Substitutions in a nanobody designed against human SUSD2

The starting design is a nanobody (VHH) modelled against human Sushi domain-containing protein 2 (SUSD2). Every structure and outcome here comes from a model, so experiments could tell a different story.

Target sequence: RLASAFGDPHFVTFDGTNFTFNGRGEYVLLEAALTDLRVQARAQPGTMSNGTETRGTGLTAVAVQEGNSDVVEVRLANRTGGLEVLLNQEVLSFTEQSWMDLKGMFLSVAAGDRVSIMLASGAGLEVSVQGPFLSVSVLLPEKFLTHTHGLLGTLNNDPTDDFTLHSGRVLPPGTSPQELFLFGANWTVHNASSL

Starting nanobody: EVQLVESGGGLVQPGGSLRLSCAASGFKFRSYSMSWVRQAPGKGLEWIGRIYSGGSTSYNPSLKSLVTISRDNSKNTLYLQMNSLRAEDTATYYCAKGRYTFTPSGTLEYTFDYWGQGTTVTVSS

Backbone model:
Amino acid sequence: RLASAFGDPHFVTFDGTNFTFNGRGEYVLLEAALTDLRVQARAQPGTMSNGTETRGTGLTAVAVQEGNSDVVEVRLANRTGGLEVLLNQEVLSFTEQSWMDLKGMFLSVAAGDRVSIMLASGAGLEVSVQGPFLSVSVLLPEKFLTHTHGLLGTLNNDPTDDFTLHSGRVLPPGTSPQELFLFGANWTVHNASSL
Amino acid sequence: EVQLVESGGGLVQPGGSLRLSCAASGFKFRSYSMSWVRQAPGKGLEWIGRIYSGGSTSYNPSLKSLVTISRDNSKNTLYLQMNSLRAEDTATYYCAKGRYTFTPSGTLEYTFDYWGQGTTVTVSS
Repeated sequence: RLASAFGDPHFVTFDGTNFTFNGRGEYVLLEAALTDLRVQARAQPGTMSNGTETRGTGLTAVAVQEGNSDVVEVRLANRTGGLEVLLNQEVLSFTEQSWMDLKGMFLSVAAGDRVSIMLASGAGLEVSVQGPFLSVSVLLPEKFLTHTHGLLGTLNNDPTDDFTLHSGRVLPPGTSPQELFLFGANWTVHNASSL
Repeated sequence: EVQLVESGGGLVQPGGSLRLSCAASGFKFRSYSMSWVRQAPGKGLEWIGRIYSGGSTSYNPSLKSLVTISRDNSKNTLYLQMNSLRAEDTATYYCAKGRYTFTPSGTLEYTFDYWGQGTTVTVSS
């Protein structure tokens, strides 16, 4: 099952719910206790050529860890365009296409603008550049059914509970833009939980 | 052609330390995880540990306090540091390269496809 986040930022949940959330900060895209899978993203305004911020935000970094795996962060590269990959908080140098057998995951980097990660659980993460921001896709095998939380929603074939707060409370279908912002803000990563 | 050549074995006294090396060629060493395995005389193979491309390690819990695996990707070399050696650590030590394969049931498995010839460590008074 596939979920994605792209643009400013637009989210498509695992069960197909669409929403936009223009937060600033770090957010939980996905948590799955089944494998201790955690995916977090940073949302920021883009910078225009005249030095001013864009009106909306988008994803500029994403980080993933499953269990005691290596921790991978993929972020926009400041100086060269494309993507920068950090492994356990240290920048990896890529001068050409490469792949790496990491603890708990397989990492592949294509042309500096696409990063693919396959986790030991069979979960997959793909990150690419889309304009001033990242495009992120998450693929989960069927064993994750009923085991997900976060901005990418619950994977249970029921889109009506995709707006489940950290507390377990479910916002109803047809939720207002103000309530959607509360849902997005509810999944903020605090410093102690940051990857 | 994949080649793995171990070295650094020999005679060491109990309580001593030894560092083994494995020179690798014929593949992109940097991309692969690598493993150490040993075989005591008359015994089966015993997995020691694995070092991943990024430097993270996993060890046999029974050997974790005895060993440290490291790698130098610029020299295509894998290392095994062993400390506080005992007579029971007498064995032939092998480095191994693995690959992933799918089982008939579709499960992904990691198996060793290339081995060195081994280097012998004898721990004796």

Numbering runs sequentially along each chain, with no antibody scheme. The nanobody sits across the target stretch from Trp99 to Lys103, centered on Asp101. Binder Ser33 and Tyr100 hydrogen bond to this aspartate, Arg50 forms a salt bridge with it, and Ser31 and Ser53 pair with it backbone to backbone. On one side, binder Ser31 and Tyr32 rest against target Trp99. On the other, binder Tyr52 covers target Leu102 and Lys103, and binder Ser56 hydrogen bonds to target Asp70. Each mutant is built from and compared with the baseline, the best design so far.

The first mutant, Ser53Ile with Tyr100Asn, is a far poorer predicted binder and is dropped. In CDR2, Ile53 reaches target Leu102 but loses the serine's backbone hydrogen bond to target Asp101. In CDR3, Asn100 still hydrogen bonds to that aspartate but now leans on target Phe106 instead. Binder Ser31 also loses its hold on target Trp99. Disturbed pairing along the target strand may be the cause, though the two substitutions cannot be separated.

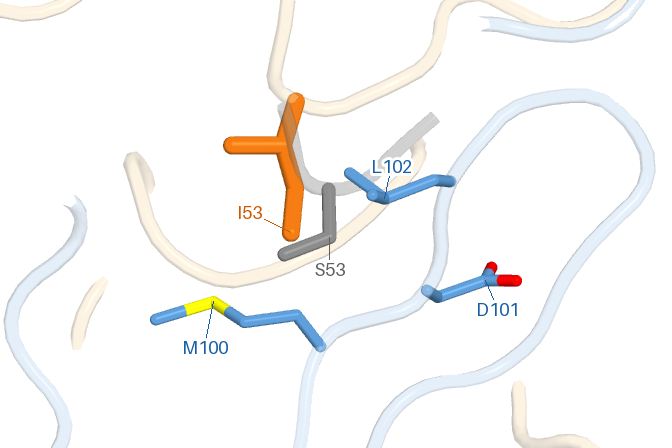
Ser53Ile beside target Met100, Asp101 and Leu102, with the old side chain gray, the new one orange and target residues blue. Throughout, dashed lines are the polar contacts of just the one model drawn; only those that persist from model to model count as bonds in the text.

Ser33Ala with Arg99Thr is predicted to be helpful, and both enter the baseline. Ala33 bonds to target Asp101 through its backbone, having lost the hydroxyl, and Thr99 grazes the same residue where the arginine had no stable contact. The salt bridge from binder Arg50 disappears, but CDR3 engages more: Tyr100 hydrogen bonds to the backbone of target Leu102, while binder Phe102 and Leu108 settle against target Met118. The smaller side chains may let the loop reach this hydrophobic surface.

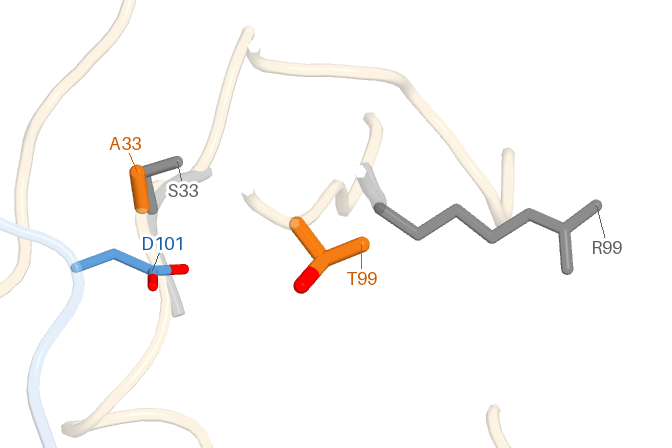
Ser33Ala and Arg99Thr near target Asp101.

Thr101Trp with Phe102Ile leaves predicted binding about the same, and the baseline stands. Binder residue 101 has no lasting target contact in either form. Ile102 meets target Met118 as the phenylalanine does, suggesting that this contact needs no aromatic ring.

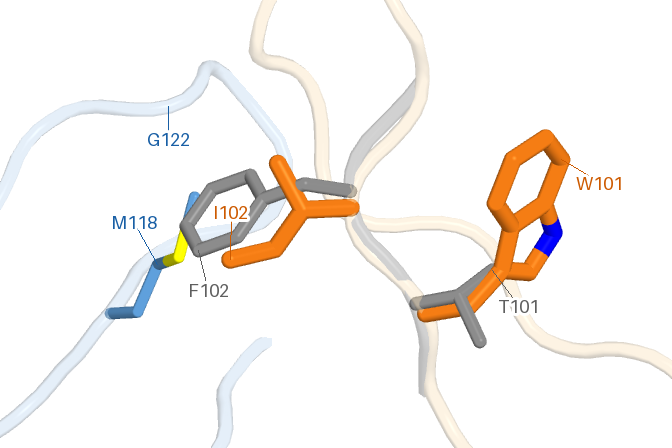
Phe102Ile and Thr101Trp with target Met118 and Gly122.

With Gly98Ala and Thr99Arg, the nanobody is slightly less likely to bind, by the model, so neither is kept. Both positions only brush target Asp101, before and after. Binder Arg30 gains contacts with target Glu96 and Gln97, but binder Leu108 leaves target Met118. A small shift of CDR3 away from that methionine could explain the cost.

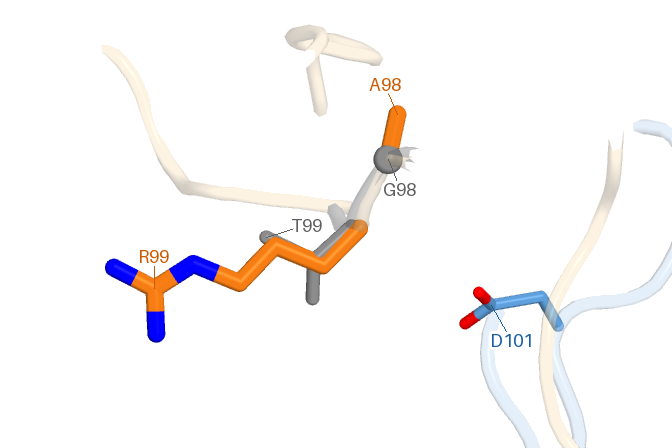
Gly98Ala and Thr99Arg near target Asp101.

Ser58Glu, Thr101Arg and Phe102Trp together make a better predicted binder, which becomes the baseline. Glu58 lies against target Lys103, which the serine hardly reaches, putting a negative charge near a positive one. Trp102 keeps the contact with target Met118 and extends to target Gly122, while Arg101 finds no steady partner. Binder Tyr100 adds a hydrogen bond to the backbone of target Met105, and binder Ser53 and Tyr110 close in on target Asp101. The gain plausibly reflects this broader coverage and belongs to the set as a whole.

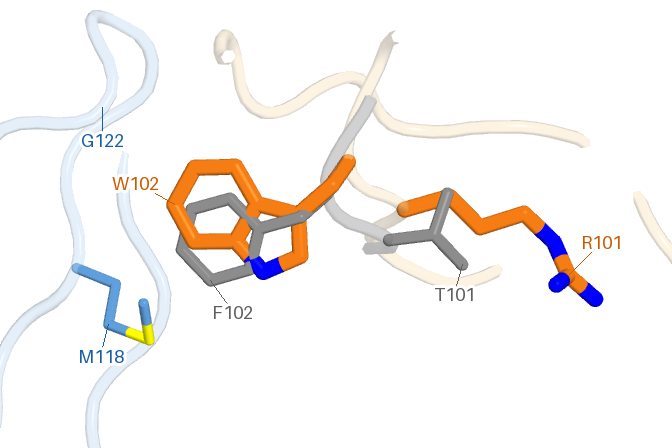
Phe102Trp and Thr101Arg with target Met118 and Gly122.

The combination of Lys97Arg, Thr99Arg and Arg101Thr is predicted to be harmless but offers no gain, and is set aside. Binder positions 97 and 101 stay out of steady contact, and position 99 remains at the fringe of target Asp101. Binder Tyr100 exchanges contacts at target Met105 and Phe106 for a backbone hydrogen bond to the aspartate. Binder Arg101 appears dispensable in this setting.

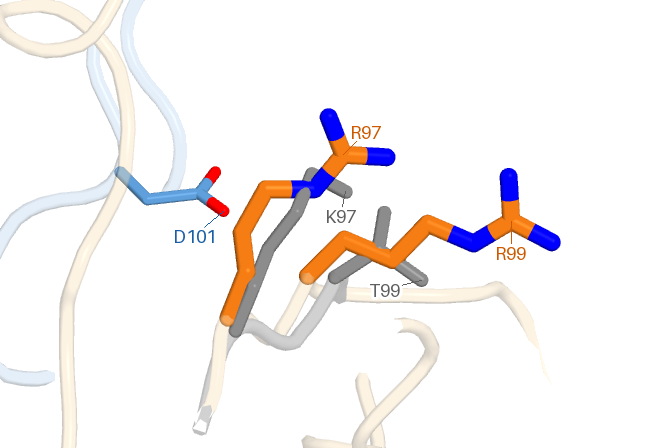
Thr99Arg and Lys97Arg with target Asp101.

When Lys97Arg and Thr99Arg come with Trp102Tyr, the mutant is about as likely to bind, by the model, and the baseline holds. This time Arg99 forms a salt bridge with target Asp101 and rests on target Trp99. However, Tyr102 only skims target Met118, and binder Ser53 and Tyr110 no longer press against the aspartate. The gains and losses may cancel.

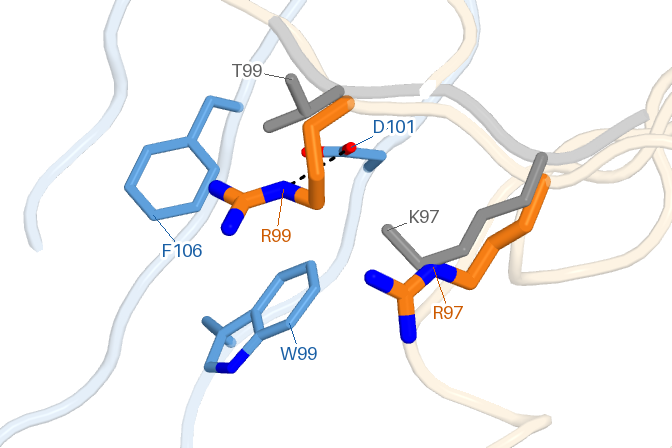
Thr99Arg and Lys97Arg with target Trp99, Asp101 and Phe106.

Ser35Asn, Thr99Arg and Trp102Ile give neither a better nor a poorer predicted binder, and the mutant is not adopted. Binder residue 35 makes no stable target contact either way, and Arg99 only grazes target Asp101. Ile102 gives up target Gly122 but holds target Met118. At target Met105, packing from binder Leu108 replaces the hydrogen bond from binder Tyr100. A medium-sized hydrophobic side chain seems sufficient at position 102.

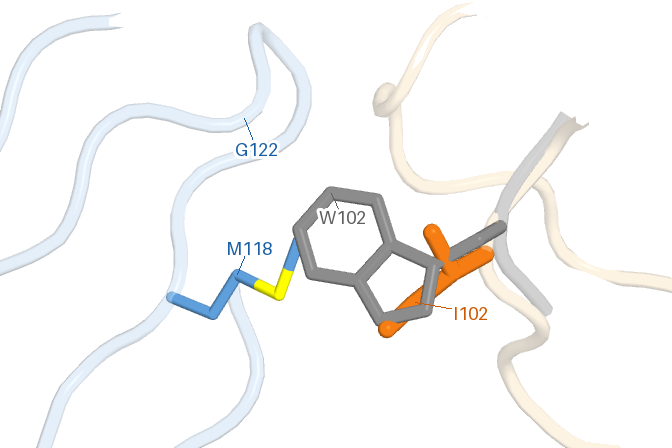
Trp102Ile beside target Met118 and Gly122.

Ser31Trp, Gly54Trp and Thr107Ile are jointly predicted to be harmful and are discarded. The nanobody adopts a different pose. Trp31 abandons the serine's bonds to target Trp99 and Asp101 for target Phe6, Gly7, Gln130 and Gly131. Trp54 lies against target Phe6, Gly7 and His10, and Ile107 against target Thr47. The original site probably lacks room for so much added bulk, though no single substitution can be blamed.

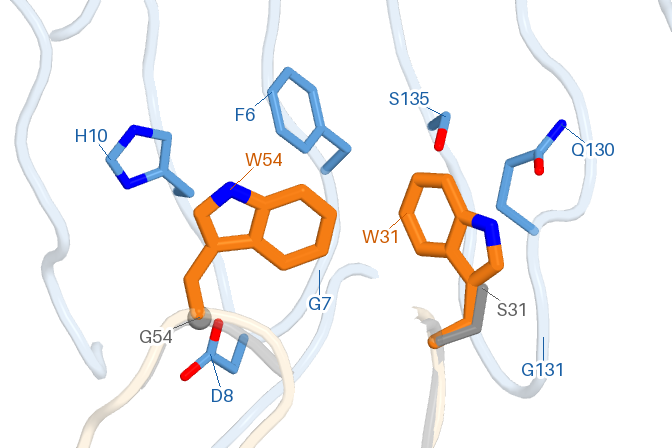
Ser31Trp and Gly54Trp, with the old binder laid onto the new pose, among target Phe6, Gly7, Asp8, His10, Gln130, Gly131 and Ser135.

Thr99Arg, Trp102Ile and Thr111Glu make the nanobody slightly more likely to bind, by the model, and all three join the baseline. Arg99 again brushes target Asp101, Ile102 holds target Met118, and binder Leu108 reaches target Met105 as binder Tyr100 loses its bond there. The earlier mutant with Ser35Asn in place of Thr111Glu shows the same shifts without a gain. That hints at a role for Glu111, but it has no steady target contact, so the contacts leave this small improvement unexplained.

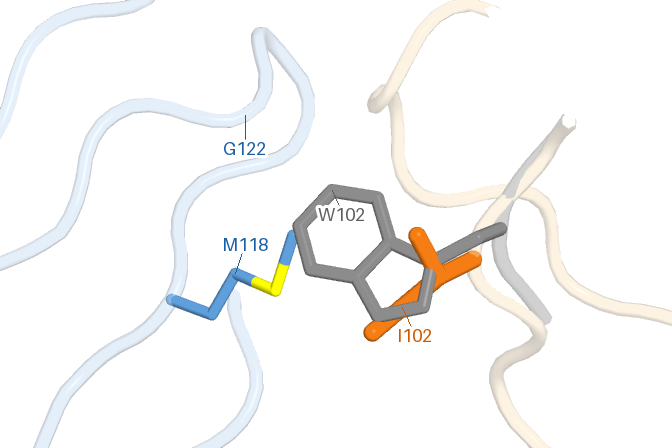
Trp102Ile with target Met118 and Gly122.

Lys97Arg with Glu111Thr is predicted to be neutral and is not retained. Neither position engages the target, before or after. Binder Arg99 gains a salt bridge to target Asp101, but binder Tyr110 loses its hydrogen bond there and binder Glu58 slips off target Lys103. Once again, this salt bridge comes with no net benefit.

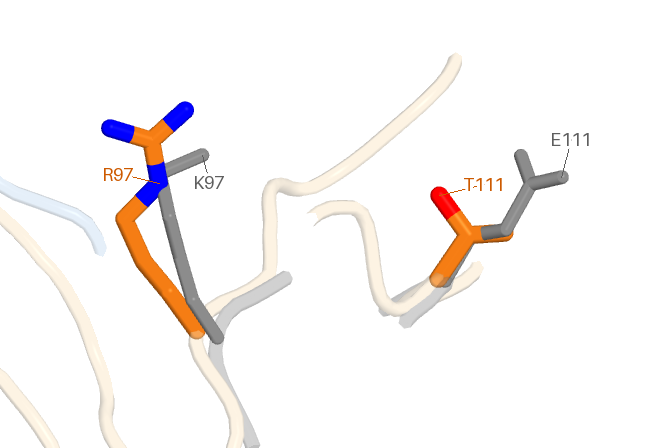
Lys97Arg and Glu111Thr, with no target residue close enough to draw.

Pairing Gly54Ser with Glu111Thr yields a comparable predicted binder, so the baseline stays. Where the glycine makes only glancing contacts, Ser54 hydrogen bonds to target Asp70 and sits against target Leu87. Binder Arg30 meanwhile loses its salt bridge to target Glu96, perhaps offsetting this. A small polar side chain seems to fit at position 54, and any contribution from binder Glu111 looks modest.

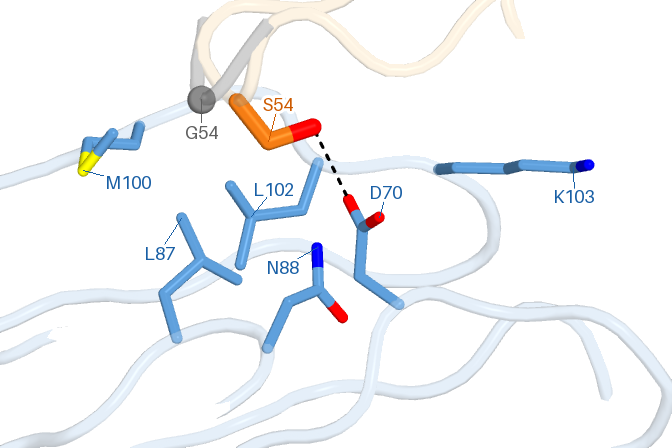
Gly54Ser among target Asp70, Leu87, Asn88, Met100, Leu102 and Lys103.

Ser31His alone is predicted to be harmless, with no advantage to carry forward. His31 preserves the serine's hydrogen bonds to the backbone of target Trp99 and Asp101 and adds contact with target Gln97, while binder Arg30 and Glu58 lose some packing. This position can evidently take a larger residue, probably because the strand pairing survives.

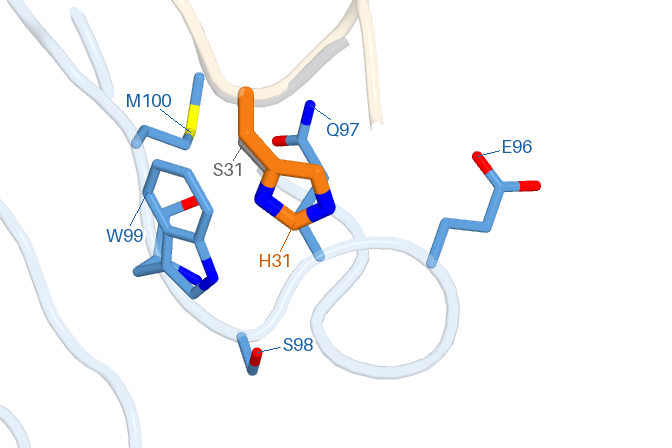
Ser31His beside target Glu96, Gln97, Ser98, Trp99 and Met100.

With Tyr100Trp and Gly106Gln, the nanobody is no more or less likely to bind, by the model, and the baseline is unchanged. Like the tyrosine, Trp100 lies over target Asp101 and Phe106 and bonds to the backbone of target Leu102, while its other hydrogen bond moves from target Gly104 to Met105. Both side chains offer a broad ring and a hydrogen bond donor, which may explain the even exchange. Gln106, like the glycine, only skirts target Met118, Ser121 and Gly122.

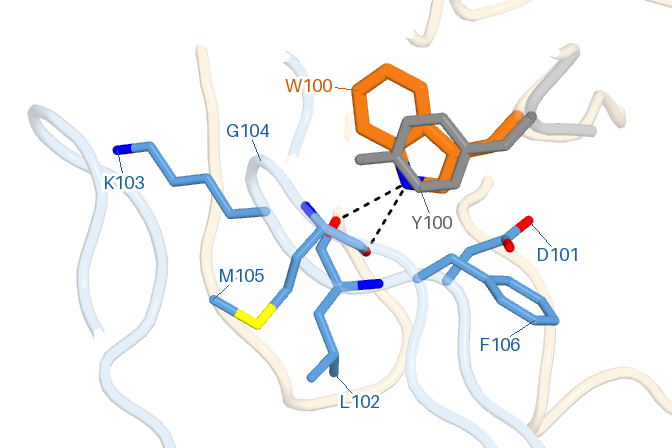
Tyr100Trp with target Asp101, Leu102, Lys103, Gly104, Met105 and Phe106.

The best design overall is the baseline set by Thr99Arg, Trp102Ile and Thr111Glu. It differs from the start by Ser33Ala, Ser58Glu, Thr101Arg, Phe102Ile and Thr111Glu, since position 99 has returned to arginine. It is a far better predicted binder than the start, and its interface is modelled with confidence.

Final nanobody: EVQLVESGGGLVQPGGSLRLSCAASGFKFRSYAMSWVRQAPGKGLEWIGRIYSGGSTEYNPSLKSLVTISRDNSKNTLYLQMNSLRAEDTATYYCAKGRYRITPSGTLEYEFDYWGQGTTVTVSS

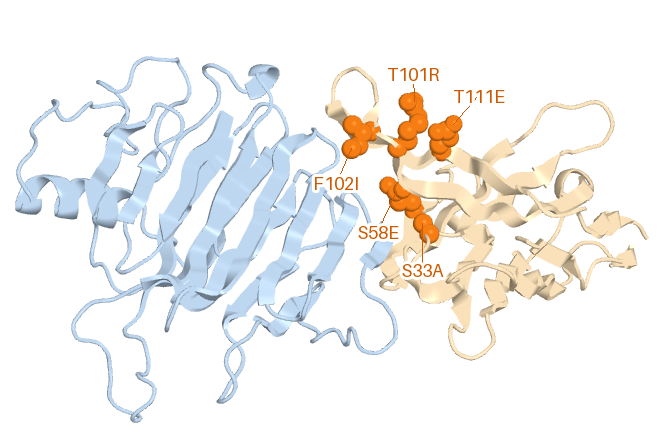
The whole final complex, with the target pale blue, the binder pale orange and the side chains that differ from the start as orange spheres.

Against this target, the predictions favor a binder that pairs with the backbone of the strand from Trp99 to Asp101. Binder positions 31 and 53 do this, with serine or histidine at 31 and serine at 53, beside a small glycine or serine at 54. Binder Tyr32 and Tyr52 supply flanking aromatic surfaces, and Tyr110 meets target Asp101, though none of these is varied. At the edges, charges are complementary, with binder Arg30 at target Glu96 and binder Glu58 at target Lys103.

In CDR3, the favored designs have an aromatic hydrogen bond donor, tyrosine or tryptophan, at position 100 to span target Asp101 to Phe106. They also cover target Met118 with binder Leu108 and a hydrophobic residue at 102, where isoleucine serves about as well as phenylalanine or tryptophan. Extra salt bridges to target Asp101 bring no clear predicted benefit. The combinations to avoid are Ser53Ile with Tyr100Asn, and tryptophans at 31 and 54 with Thr107Ile, both of which disrupt the modelled pairing with the target strand.